The target was the minor tail protein of Patiencevirus patience.

Target sequence: MNDEKPEKEIEKETDQTVPPVQEIANIPVVFIHYGFGELQITTAMPQIPAVNESVSFDSDDIPTGRVFGVSWVYQRKTQQWHAEVHIR

Starting minibinder sequence: SNLSALELMKSFAAQLRKKFPDAEEYTADGPYSAIYLLAEKGDKTLVLEYRLEDKIARIFVFDEKNPGAALGADSEDSEEELQKILDDFLNQ

Structure prediction before any mutation:
Amino acid sequence: MNDEKPEKEIEKETDQTVPPVQEIANIPVVFIHYGFGELQITTAMPQIPAVNESVSFDSDDIPTGRVFGVSWVYQRKTQQWHAEVHIR
Amino acid sequence: SNLSALELMKSFAAQLRKKFPDAEEYTADGPYSAIYLLAEKGDKTLVLEYRLEDKIARIFVFDEKNPGAALGADSEDSEEELQKILDDFLNQ
Repeated sequence: MNDEKPEKEIEKETDQTVPPVQEIANIPVVFIHYGFGELQITTAMPQIPAVNESVSFDSDDIPTGRVFGVSWVYQRKTQQWHAEVHIR
Repeated sequence: SNLSALELMKSFAAQLRKKFPDAEEYTADGPYSAIYLLAEKGDKTLVLEYRLEDKIARIFVFDEKNPGAALGADSEDSEEELQKILDDFLNQ
């Protein structure tokens, strides 16, 4: 009964309406913390910290680190990407 | 080339330490075991990484003034690219 003129999707290639939702909720991350020399922490984040941003952990034993580099790793066996975030 | 990743890591570490005798070595034992060697030159930081379980050596050069220009390679892809990245860093 609700059959309308269906061709609204024809101009979708010009549609610049911002999608409201990110598809990827969290990115797998391994922090490599050179500030105390022994930290690899696997976590997931909605965004990768940028170079020069600070990263704090809720731990008295882990100092705040500053990002100096990001590298990406694709593991073919698992078909997964993860980021390595280098902090000191 | 048929050097193992460990032999590459040792060779690269030796080359790095000739020019950066203060290069610091770190050991991590988290999701995977790795050895890291760092050297800094101006706004750039070189990282050598050896992942023990995977037997992979990797090299990165990060540029804090131009983060998009970071370079990297690993031993599974190209030993020659790792050597080139190291040479370029040492000679700048």

Every structure and outcome here was predicted by computer, and none was measured.

The first variant combined R58L and F62M, and it ranked worse than the starting design. On the binder's fourth strand, Arg58 had formed a salt bridge with the target's Glu84, whereas leucine lay against target Val73. Binder Phe62 had covered the target's Phe68, Gly69, Val70 and His86, and methionine lost Val70. Either the missing charge or the missing ring could have been responsible.

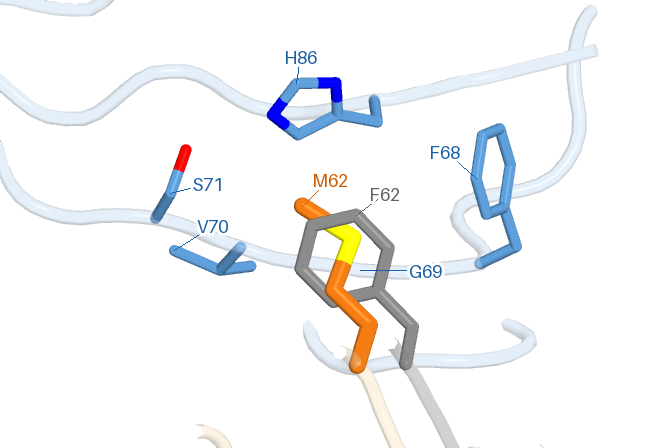
F62M beside target Phe68, Gly69, Val70 and His86, with the old side chain gray, the new one orange and the target's residues blue. The close-ups each come from a single predicted structure, whose polar contacts are dashed; some don't hold up in repeat predictions, and the text doesn't count them.

Y36V with L38W, both on the binder's second strand, gave a poorer predicted binder. Binder Tyr36 had rested on the target's Ile32 and Tyr34 and hydrogen-bonded to its Gln40. Valine, short and without a hydroxyl, only grazed Tyr34. Tryptophan met that same tyrosine, as leucine had, so its bulk apparently offered little compensation.

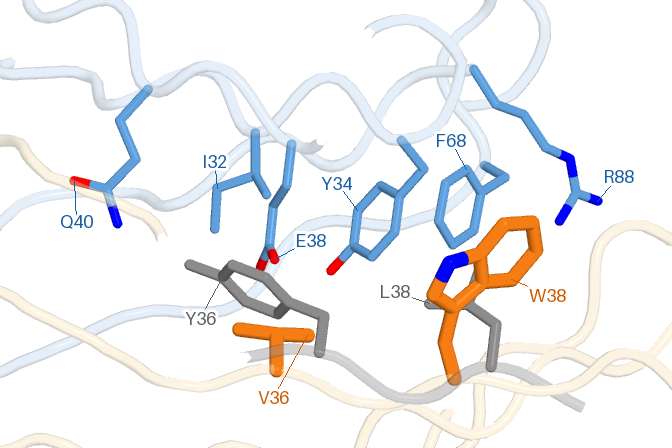
Y36V and L38W near target Ile32, Tyr34, Gln40 and Phe68.

The pairing of R51F and F62I was computed to be unfavorable. Arg51, on the binder's third strand, had only brushed the target, and phenylalanine did no more. Isoleucine at 62 lost target Val70, as methionine had, which suggested that a hydrophobic chain could not simply stand in for a broad, flat ring.

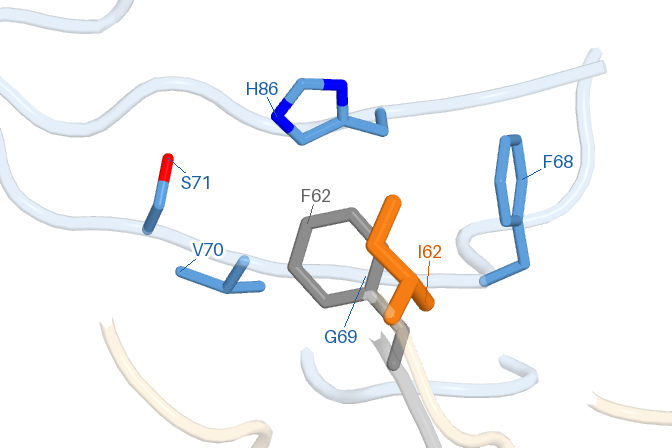
F62I with target Phe68, Gly69, Val70 and His86.

Next came R51A and F62L, which also ranked worse. Alanine made no lasting contact, and leucine likewise fell short of target Val70. The target's Glu84 also lost its hydrogen bond from binder Tyr32 and its salt bridge from binder Arg58, so the cost may have been spread across the interface.

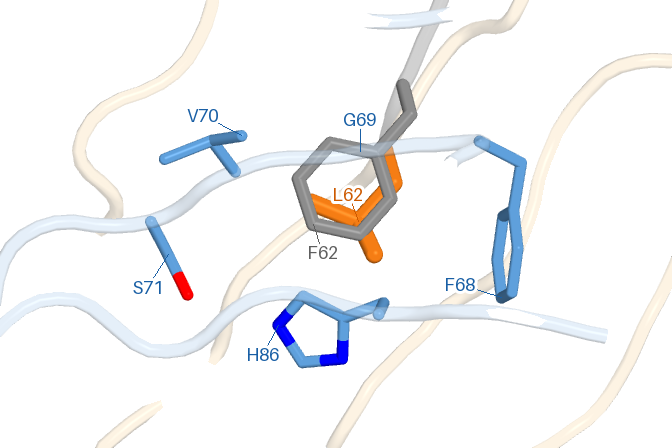
F62L with target Phe68, Gly69, Val70 and His86.

I56V and F60M together made a better predicted binder. Both sat on the binder's fourth strand, where neither residue at 56 held on to the target. Phe60 had leaned on target Ser71, while methionine reached target His86, and binder Tyr32 gained contacts with the target's Gln75 and His82. A flexible chain at 60 may have let the surfaces settle together, although the edits were not tested apart. Both were carried forward in the best design so far.

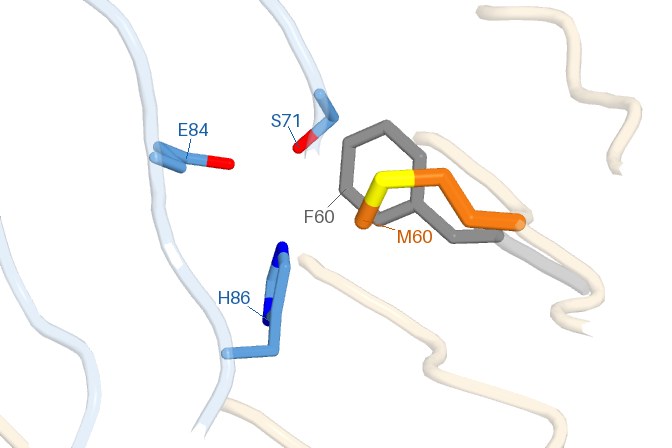
F60M among target Ser71, Glu84 and His86.

With D54A and M60H, the ranking was essentially unchanged, and neither edit was kept. Asp54, in a binder loop, had skimmed the target from Tyr74 to Lys77, and alanine lost that light touch. Histidine at 60 moved from target His86 to Ser71. Methionine's contact with His86 therefore seemed dispensable.

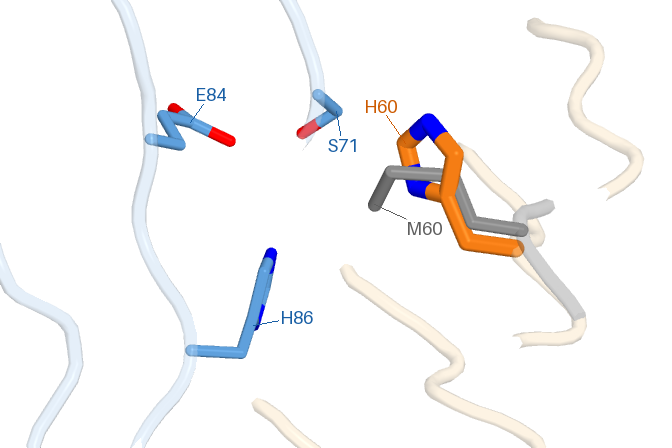
M60H among target Ser71, Glu84 and His86.

The variant carrying A28V and V47M ranked worse than the best design so far. On the binder's first strand, valine at 28 added target Leu39 to alanine's contact with Gln40, but binder Gly30 lost its backbone hydrogen bond to that glutamine. On the third strand, Val47 had sat against target Tyr34, which methionine scarcely reached. Larger side chains may have disturbed a close fit.

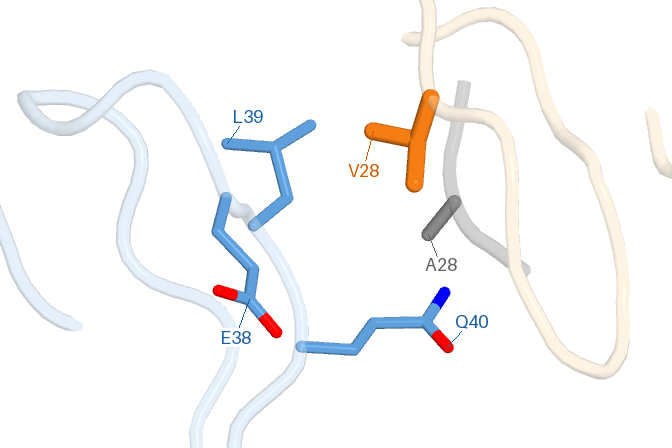
A28V beside target Glu38, Leu39 and Gln40.

V56Q and F62Q yielded a poorer predicted binder. Position 56 still had no steady partner. Glutamine at 62 touched the target's Val51 and Phe68 but gave up Gly69, Val70 and His86. A polar amide was probably a poor cover for this largely nonpolar patch.

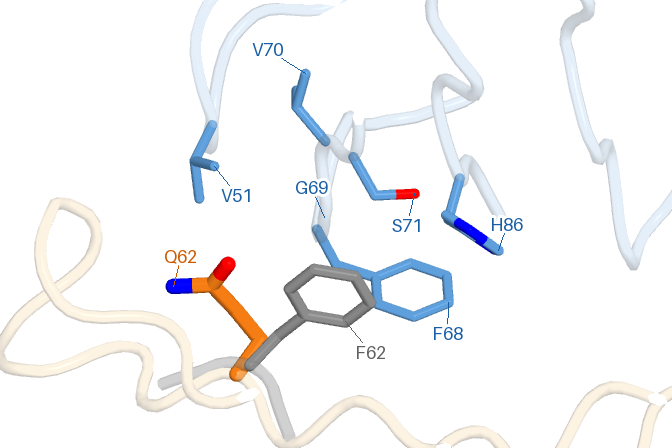
F62Q near target Val51, Phe68, Gly69, Val70 and His86.

Y26W plus R58M left the ranking about level and was not carried forward. Tryptophan, on the binder's first strand, kept tyrosine's contact with target Tyr34 and added Leu39. Methionine at 58 lost arginine's salt bridge to target Glu84 and its hydrogen bond to the backbone of target Trp72. Either these changes offset each other, or neither mattered much.

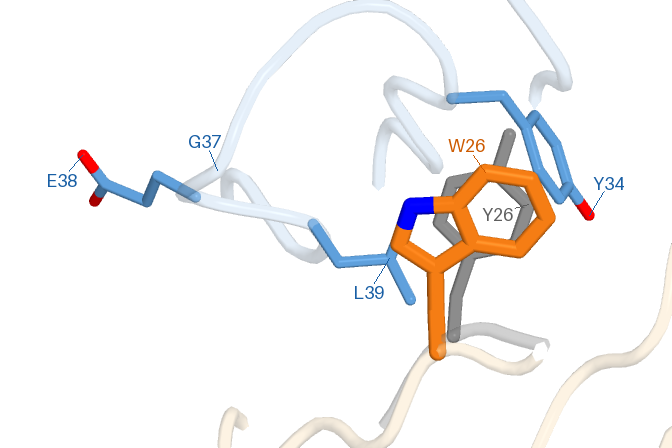
Y26W beside target Tyr34, Gly37 and Leu39.

T27I and V56I were computed to be roughly neutral, so the best design so far stood. Neither binder position had a steady target contact before or after. Because isoleucine returned to 56 without evident cost, F60M became the likelier source of the earlier gain.

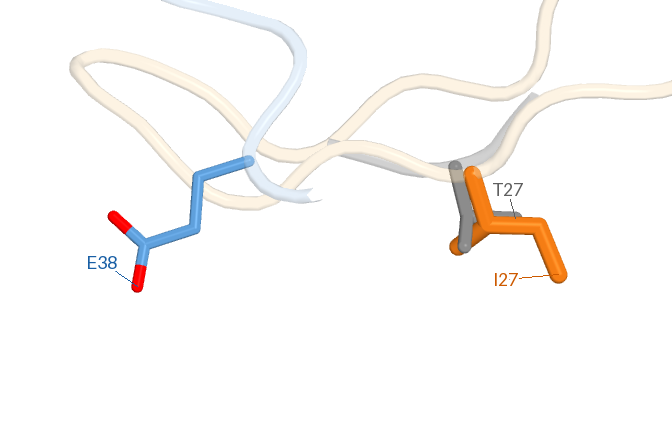
T27I with target Glu38.

A28E together with A34R was computed to be unfavorable. Glutamate at 28 met target Leu39 and hydrogen-bonded to the backbone of target Gln40. Arginine at 34, on the binder's second strand, replaced a faint touch on Gln40 with a salt bridge to target Glu84. However, binder Gly30 lost its backbone bond to Gln40, as it had with valine at 28, and binder Tyr32 left target His82. The new polar contacts perhaps came at the expense of the existing fit.

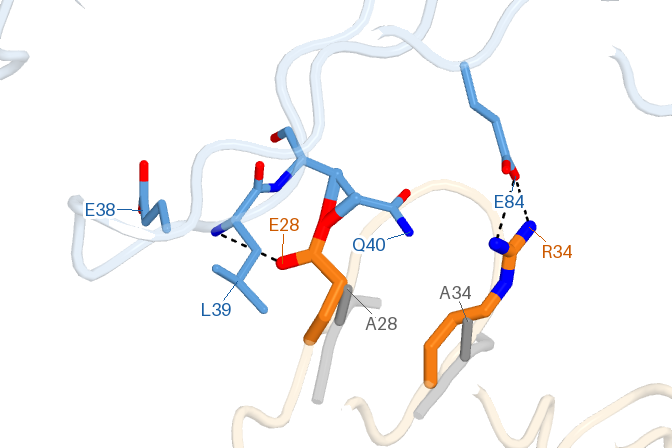
A28E and A34R near target Leu39, Gln40 and Glu84.

When L38Y was combined with F62A, the design ranked far worse. Binder Leu38 had touched the target's Tyr34 and Phe68, and tyrosine traded Phe68 for a hydrogen bond to target Arg88. Alanine at 62 retained only Phe68. Shrinking the ring to a methyl group probably left much of that patch uncovered.

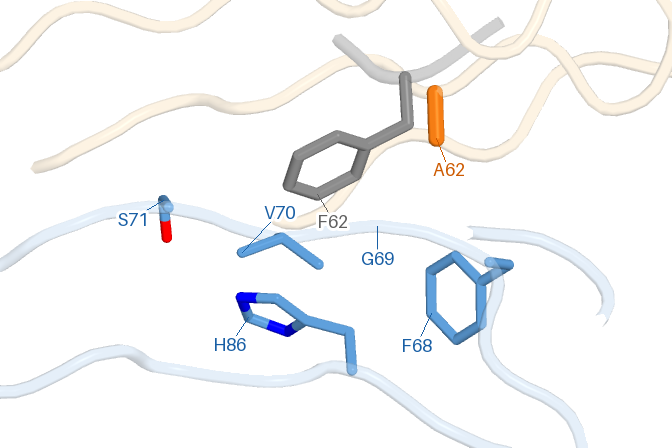
F62A with target Phe68, Gly69, Val70 and His86.

L38F with F62G produced a far poorer predicted binder. The complex could not be modelled reliably, so there were no new contacts to read. Glycine removed the side chain at 62 entirely and may have loosened the strand, though a contribution from Phe38 could not be excluded.

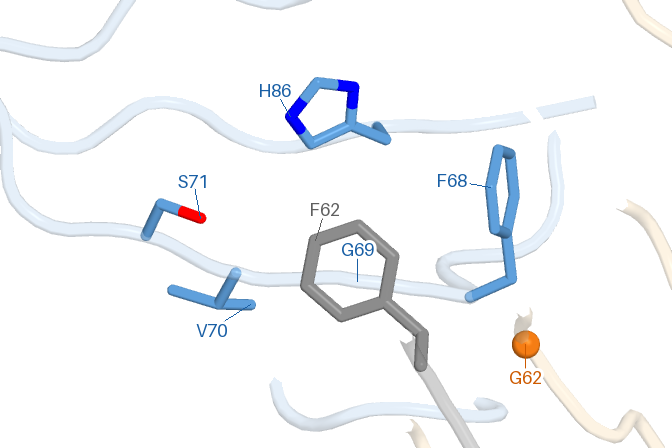
F62G with target Phe68, Gly69, Val70 and His86.

The loop edits D54E and P67M were computed to be strongly unfavorable. Glutamate lost aspartate's light contact with the target, and methionine only grazed target Val51, where binder Pro67 had rested. These small changes did not explain so large a drop. Proline may have been holding its loop in shape, since rigidity can matter as much as contact.

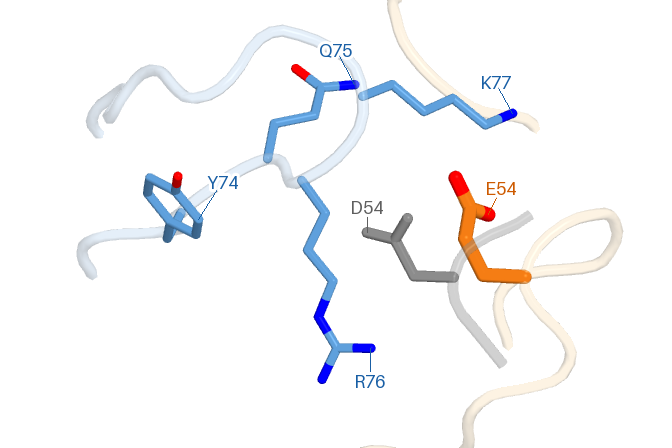
D54E near target Tyr74, Gln75, Arg76 and Lys77.

Y32E and A73I, also in binder loops, ranked better. Tyr32 had lain against the target's Gln40, Gln75 and His82 and hydrogen-bonded to His82 and Glu84. Glutamate made just a backbone hydrogen bond to Gln40, and position 73 had no steady contact before or after. Elsewhere, salt bridges formed from binder Arg51 to target Glu84 and from binder Glu53 to target Lys77, and binder Met60 met target Ser71. Removing the bulky ring may have allowed this rearrangement. Both edits entered the best design so far.

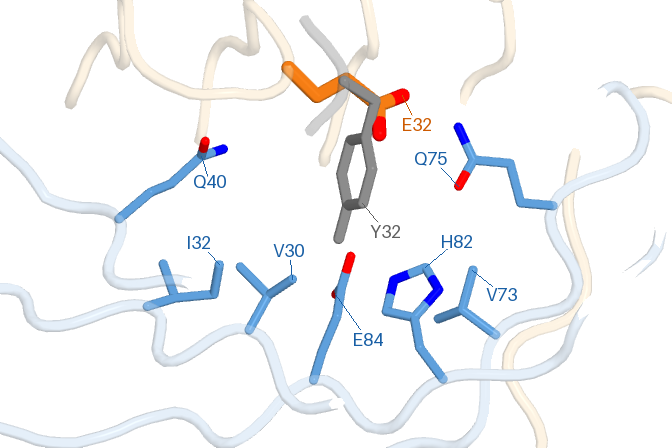
Y32E near target Gln40, Gln75, His82 and Glu84.

A28S with E32Y gave a poorer predicted binder. Serine touched the target's Leu39 and Gln40, just as alanine had. The restored tyrosine reached target Val30 and hydrogen-bonded to target Glu84, but the salt bridge from binder Glu53 to target Lys77 disappeared. With Ile73 still present, this hinted that glutamate at 32 had helped, although the serine clouded the comparison.

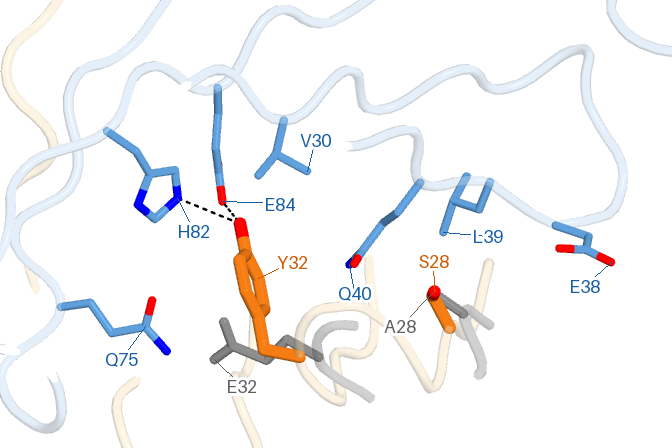
E32Y and A28S near target Val30, Leu39, Gln40 and Glu84.

The best design overall carried Y32E, I56V, F60M and A73I. It ranked far better than the start, and its interface was predicted with confidence.

Final sequence: SNLSALELMKSFAAQLRKKFPDAEEYTADGPESAIYLLAEKGDKTLVLEYRLEDKVARIMVFDEKNPGAALGIDSEDSEEELQKILDDFLNQ

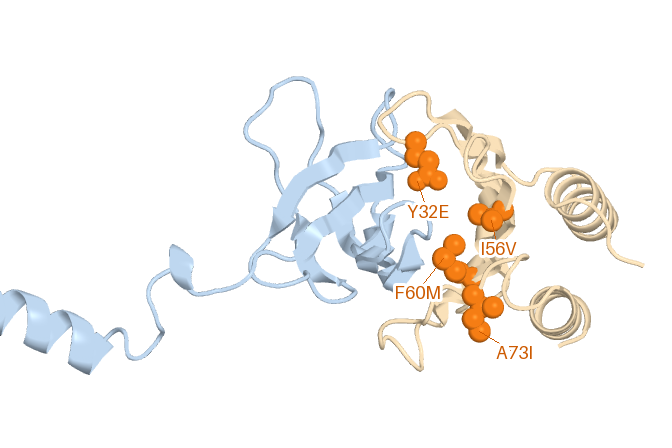
The final complex, with the target pale blue, the binder pale orange and the side chains that differ from the start as orange spheres.

For this target, the predictions favored a binder sheet that covered two largely nonpolar patches. One, formed by the target's Phe68, Gly69, Val70 and His86, suited phenylalanine at binder position 62. Every variant that replaced it ranked worse, most severely with alanine or glycine, though each carried a second edit. The other, around the target's Ile32, Tyr34 and Leu39, suited an aromatic ring at binder position 26, leucine at 38 and tyrosine at 36, whose hydroxyl could also reach target Gln40.

Around these patches, the predictions favored small alanine at binder position 28, glutamate over tyrosine at 32, valine at 47, methionine or histidine at 60, and proline at 67. Complementary charges lined the final modelled interface: binder Glu40 paired with target Arg88, binder Arg51 with target Glu84, binder Glu53 and Asp54 with target Lys77, and binder Asp74, Glu76 and Asp77 with target Arg76. Binder Ala70 and Gly72 added backbone hydrogen bonds to the target strand bearing Val70 and Trp72, though these contacts were never tested directly.

The predictions argued against removing the rings at binder positions 36 and 62, enlarging the side chains at 28 and 38, or giving up the proline at 67. They also gave no reason to chase extra contacts for their own sake, since a new hydrogen bond or salt bridge often accompanied a poorer predicted binder when the existing fit was disturbed.